Designing a nanobody against a Roseateles plasmid stabilization protein

Our target is a plasmid stabilization protein from Roseateles, with this sequence: MKVCLHVEAQSDLLSIRKYIAARNQRRASSFVRELLDKIEGLAQMGDSFPVIARYARSGLRRRIHGNYQIIYRVFEEENTVDVLYVLHTSRDNVAFLAAWE

The starting nanobody reads: EVQLVESGGGLVQPGGSLRLSCAASGFIFMFFYMSWVRQAPGKGLEWIGRIGLAGSTAYNPSLKSLVTISRDNSKNTLYLQMNSLRAEDTATYYCARENHNRGQTEYIWGQGTTVTVSS

Both chains are numbered sequentially, without antibody numbering. The target's site spans a strand (K2 to L5), two helical stretches (Q10 to R17 and V32 to E40), and a patch around E78 and T80. Every structure and outcome here is a model's prediction, and none comes from an experiment.

1. Binder H100, in CDR3, rests against target C4 and T80. Is the nanobody a worse binder after H100→N? No, it is predicted to bind better, and we keep the mutation. Asparagine only grazes target C4, L5 and Q10, and binder R50 leaves target K2, so the contacts offer no clear explanation.

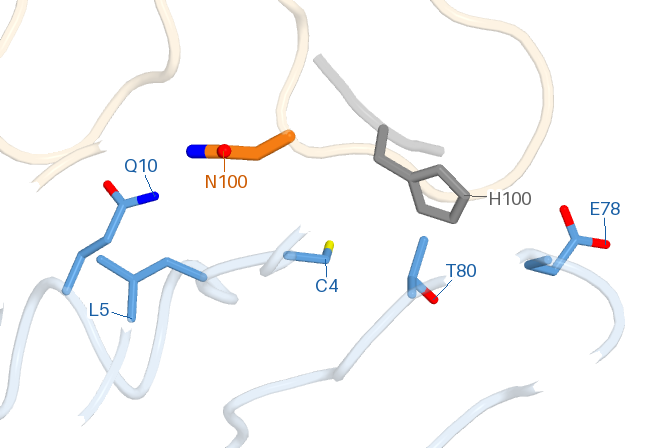
H100→N beside target C4, L5, Q10 and T80, with the old side chain gray, the new one orange and target residues blue. Here and below, any dashes link polar atoms that lie close in one sampled model; the description keeps to bonds found in a majority of the models.

2. Binder M30, in CDR1, lies against target V32 and L36. So if I introduce M30→R, does binding go down? Yes, predicted binding drops sharply. Arginine loses both hydrophobic contacts and sits near target R17, where the positive charges probably repel.

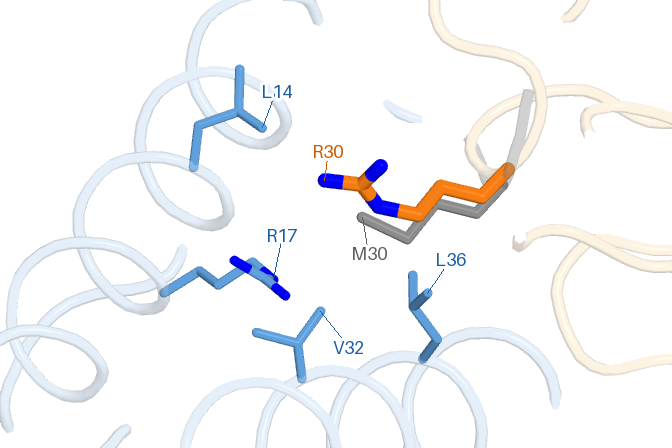
M30→R with target R17, V32 and L36.

3. Binder L53, in CDR2, hydrogen-bonds through its backbone to target E40. True or false: L53→K would outperform the best design so far? False, it is predicted to underperform badly. No reliable pose emerges, so we can only suspect that a charge is unwelcome here.

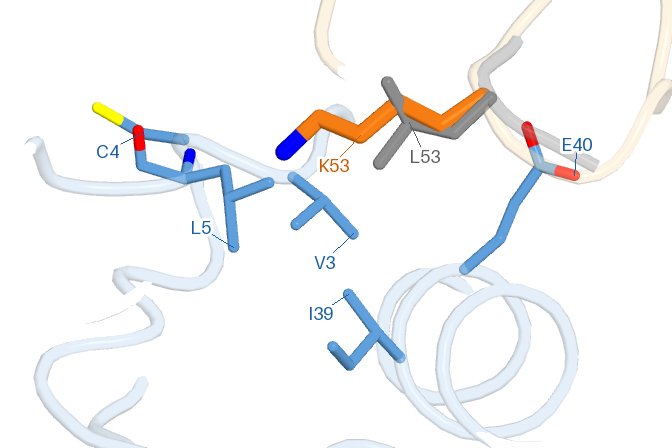
L53→K laid onto the earlier design's pose, with target V3, L5, I39 and E40.

4. Binder F31, in CDR1, nestles among target L5, Q10, L13, L14 and L36. Binder A54 touches target D37 and E40, and binder N99's backbone bonds to target K2. Is the binder worse after F31→I, A54→V and N99→E? Yes, it is modelled to bind far worse. I31 retains only target Q10 and L14, V54 adds target L36, and E99 has no stable partner. Binder Y33 and G55 also lose hydrogen bonds. Removing the ring may matter, but we cannot separate the three mutations.

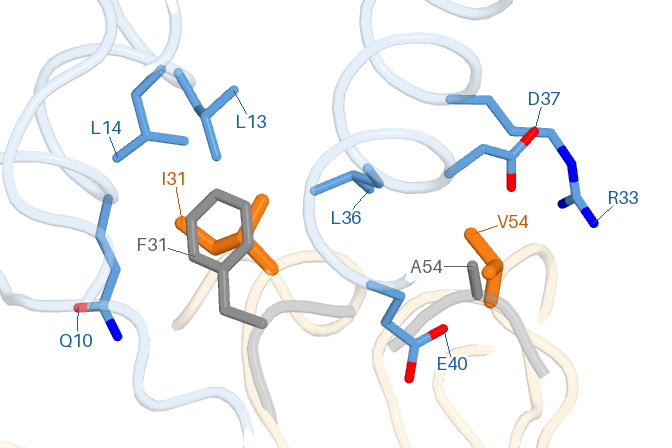
F31→I and A54→V with target Q10, L14, L36, D37 and E40.

5. Binder F31 again fills its pocket between the target's strand and helices. If I introduce F31→W alone, does binding go down? Yes, computed binding falls steeply. Tryptophan trades target L14 for V32, which binder M30 loses. The larger ring probably crowds its neighbor.

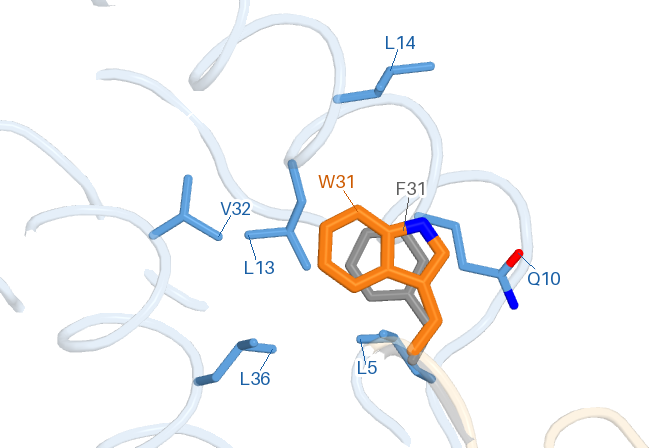
F31→W among target L5, Q10, L13, L14, V32 and L36.

6. Binder N100 lightly brushes target C4, L5 and Q10. True or false: N100→W would beat the best design so far? False, it is expected to underperform. Tryptophan lies against target K2 and T80, while binder R50 also closes on K2. Bringing those positive charges together may outweigh the added packing.

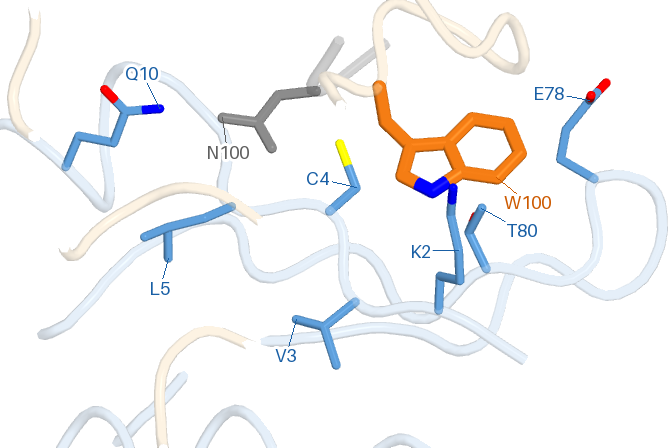
N100→W with target K2, C4, L5 and T80.

7. Binder G55, in CDR2, makes a backbone hydrogen bond to target E40. Is the binder worse after G55→D? Yes, it is predicted to bind much worse, despite a salt bridge to target R33 and a new bond from binder Y33 to target E40. Binder M30 loses target V32. The contacts explain little; perhaps this turn needs glycine's flexibility.

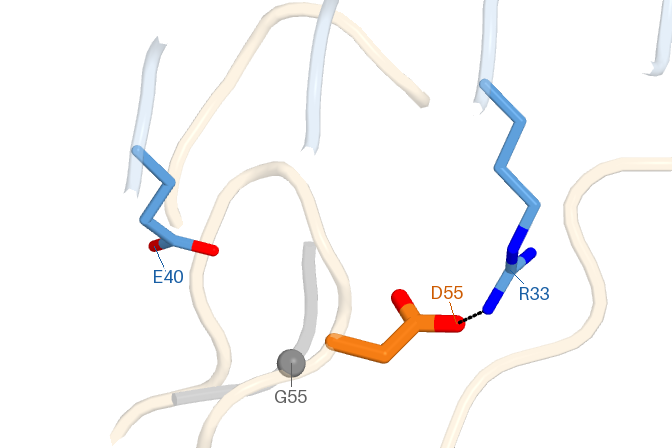
G55→D with target R33 and E40.

8. Return to binder M30, against target V32 and L36. If I introduce M30→F, does binding go down? Yes, modelled binding drops a long way. Phenylalanine keeps both partners, but binder F31 loses target L36, suggesting that the adjacent rings compete for space.

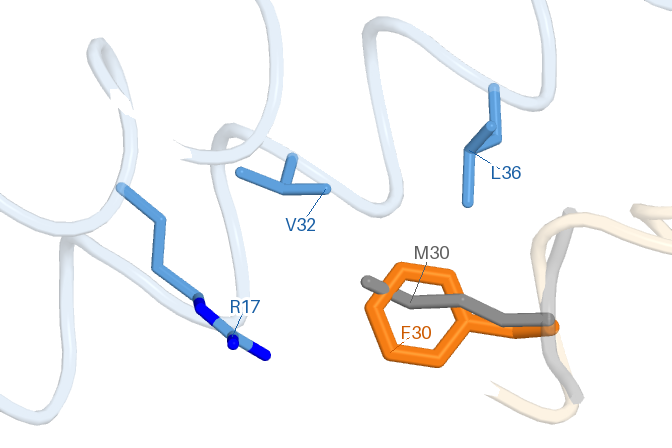
M30→F beside target R17, V32 and L36.

9. Binder L53 holds target E40 through its backbone. True or false: L53→F would outperform the best design so far? True, it is predicted to bind better, and we carry it forward. The bond remains, and the ring settles against target V3, L36, I39 and E40, probably filling a largely hydrophobic space that leucine leaves open.

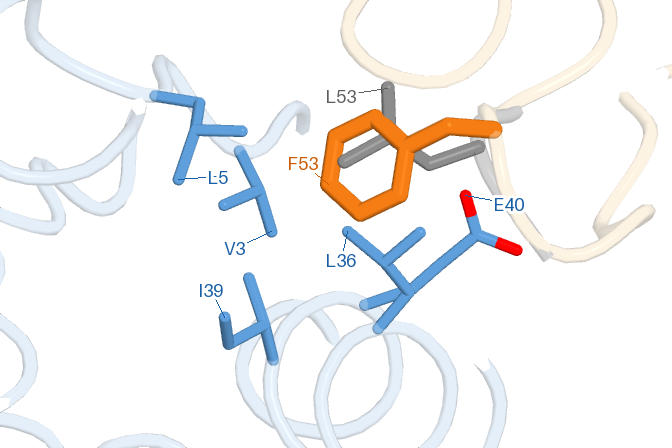
L53→F with target V3, L36, I39 and E40.

10. Binder F31 occupies its pocket, binder N99 bonds to target K2, and binder N100 now touches target L5 and bonds to its backbone. Is the binder worse after F31→L, N99→D and N100→H? Yes, far worse in the prediction. L31 misses target L13, D99 has no lasting contact, and H100 shifts to target C4 and T80. Binder F53 gains target L5, apparently too little compensation. Any of the three mutations could contribute.

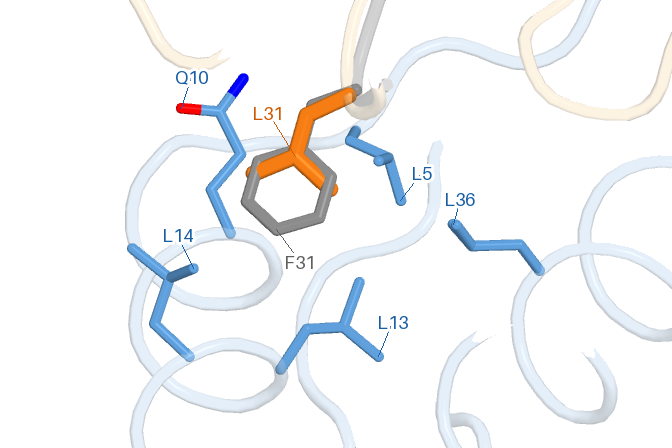
F31→L among target L5, Q10, L13, L14 and L36.

11. Binder M30 touches target L36, binder G52 skims target E40, and binder F53 rests on target V3, L36, I39 and E40. If I introduce M30→E, G52→A and F53→Y, does binding go down? No, predicted binding goes up, and we keep all three. E30 retains target L36 and forms a salt bridge with R17, while A52 meets target E40. Y53 hydrogen-bonds to the backbone of target V3 and L5, although binder Y33 loses its packing against V3. Each mutation plausibly helps, but this design cannot apportion the credit.

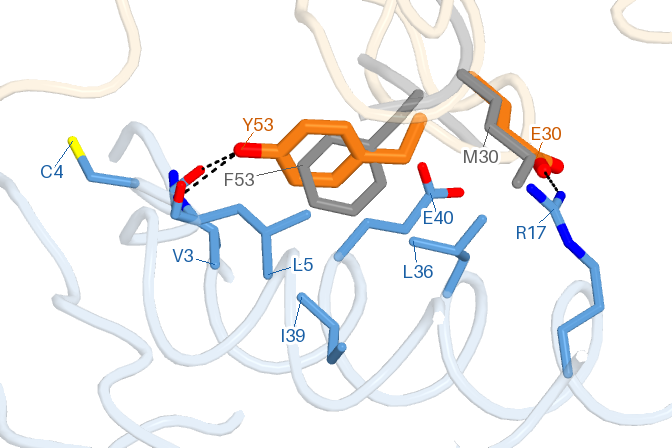
F53→Y and M30→E with target V3, L5, R17 and L36.

12. Binder N100 sits against target L5. True or false: N100→H would improve on our new best design? False, it is computed to bind worse. Histidine again takes up target C4 and T80, and binder R50 returns to target K2. The smaller asparagine may simply fit better beside the strand.

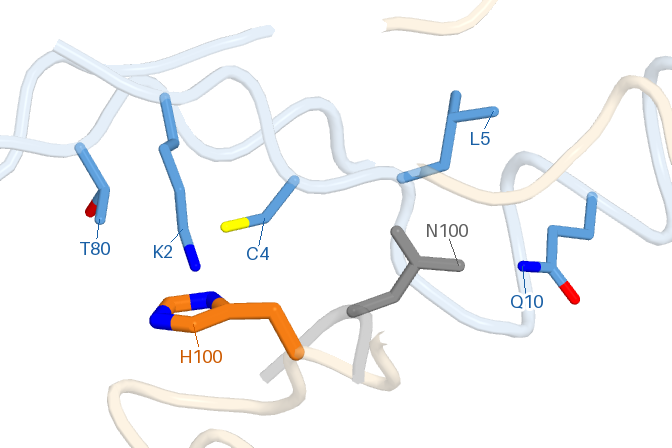
N100→H with target K2, C4, L5 and T80.

13. Binder Y53 bridges the target's strand and helix, while binder N99 and N100 contact target K2 and L5, respectively. Is the binder worse after Y53→A, N99→Y and N100→F? Yes, predicted binding is far weaker. There is no trustworthy pose to inspect. Losing tyrosine's ring and hydroxyl is a plausible cause, but so is the added bulk in CDR3.

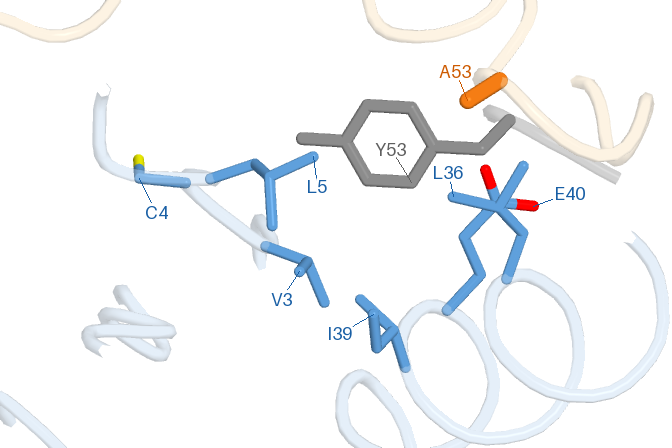
Y53→A with target V3, L5, L36, I39 and E40.

14. Binder I28, in CDR1, leans on target L14. If I introduce I28→T, does binding go down? No, modelled binding holds steady. Threonine scarcely reaches target L14, suggesting that this contact contributes little. With nothing gained, I28 stays.

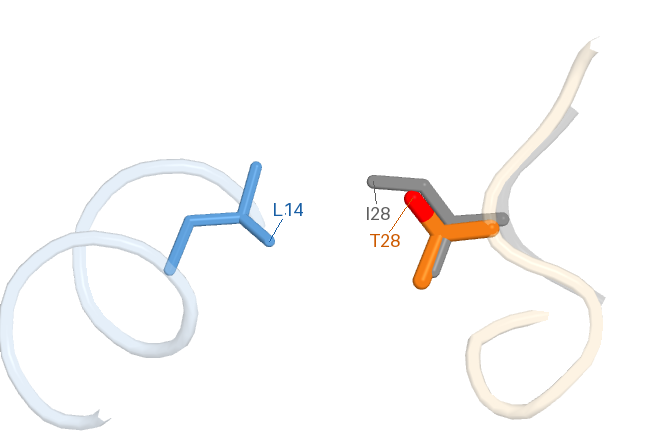
I28→T beside target L14.

15. Binder A52, in CDR2, touches target E40. True or false: A52→G would outperform the best design so far? False, it is predicted to fall short. Glycine hardly reaches target E40, though binder S56 now rests against it. This isolated reversal suggests that alanine's methyl group supplies useful packing or steadies the loop.

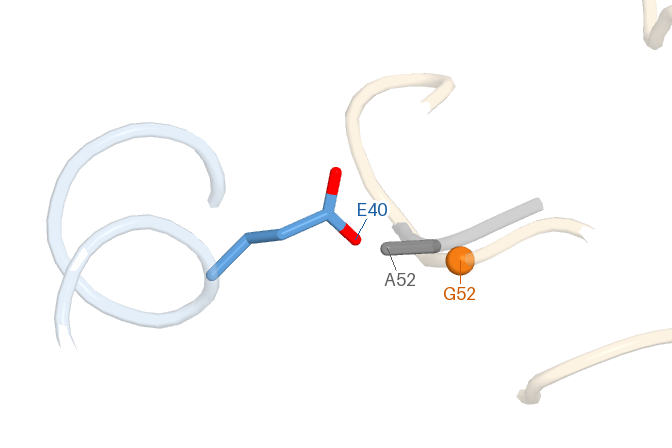
A52→G beside target E40.

16. Binder N101, in CDR3, only just reaches target C4. Is the binder worse after N101→R? No, it is expected to bind about the same. Arginine makes the same glancing contact, so this position probably lies outside the working interface. We retain N101.

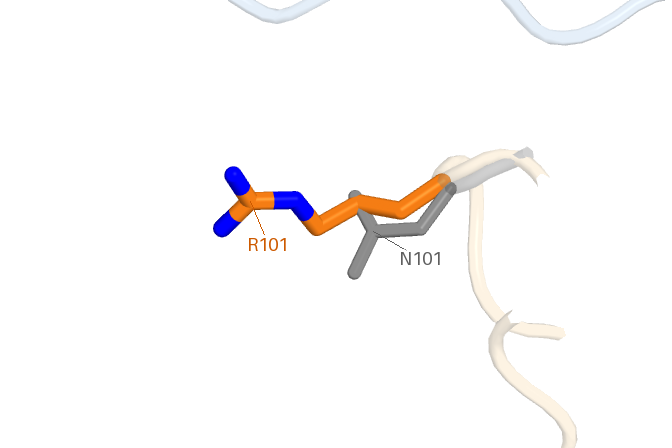
N101→R, with no target residue close enough to be drawn.

17. Binder E30 and E98 form salt bridges with target R17 and K2, respectively, and binder N99's backbone also bonds to K2. If I introduce E30→I, E98→W and N99→W, does binding go down? Yes, predicted binding plunges. I30 touches target L36, W98 lies on target K2, and W99 meets target C4, V7 and the backbone of L5. Both salt bridges vanish, as does binder G55's bond to target E40. The new packing probably cannot repay those losses, though no mutation can be singled out.

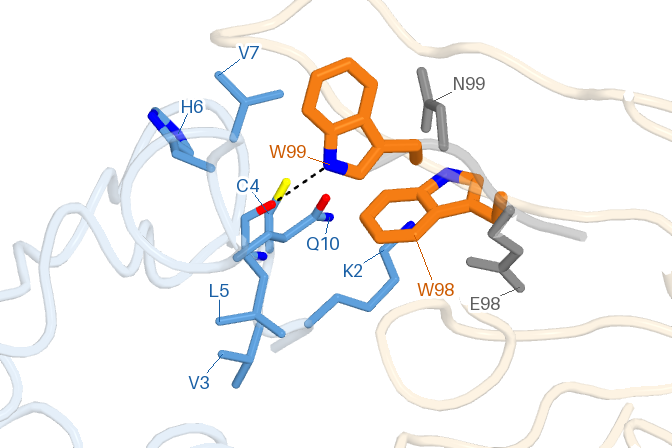
N99→W and E98→W with target K2, C4, L5 and V7.

18. Binder Y53 hydrogen-bonds to the backbone of target V3 and L5. True or false: Y53→F would beat the best design so far? False, it is modelled to bind worse. The ring keeps its hydrophobic partners but loses both bonds to the strand, which points to the hydroxyl as tyrosine's advantage.

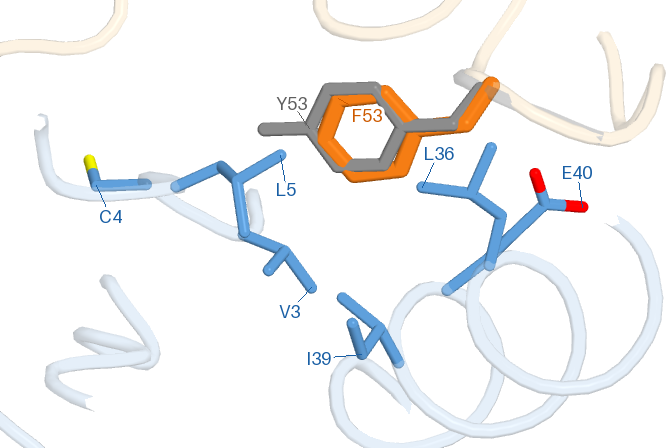
Y53→F with target V3, L5, L36, I39 and E40.

The best overall is design 11, carrying M30→E, G52→A, L53→Y and H100→N, and it is predicted to bind far better than the start, with a confidently modelled interface. Its sequence is: EVQLVESGGGLVQPGGSLRLSCAASGFIFEFFYMSWVRQAPGKGLEWIGRIAYAGSTAYNPSLKSLVTISRDNSKNTLYLQMNSLRAEDTATYYCARENNNRGQTEYIWGQGTTVTVSS

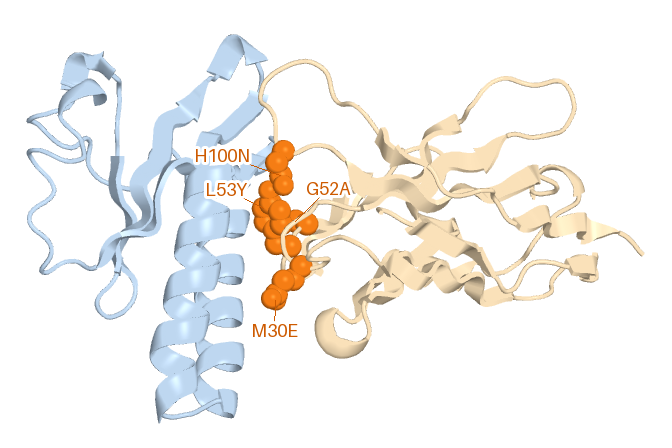
The whole final complex, with the target pale blue, the binder pale orange and side chains that differ from the start as orange spheres.

So what does this target want from a binder? The predictions favor two aromatic anchors. Binder F31 fits among target L5, Q10, L13, L14 and L36, while binder Y53 covers target V3, L5, L36 and I39 and bonds to the strand's backbone. Around target E40, they favor a compact CDR2 with alanine at 52 and glycine at 55, and beside target L5, asparagine at binder position 100.

The favored design also pairs binder E30 with target R17, binder E98 with target K2, and binder R102 with target E78 and D82, while binder Y33 and N99 hydrogen-bond to the strand. None of these contributions is tested in isolation. Binder positions 28 and 101 appear more tolerant.

The predictions argue against arginine or phenylalanine at binder position 30, tryptophan at 31, lysine at 53, aspartate at 55, and histidine or tryptophan at 100. Less certainly, because the mutations come in groups, they also discourage shrinking either anchor or exchanging the salt bridges for hydrophobic bulk.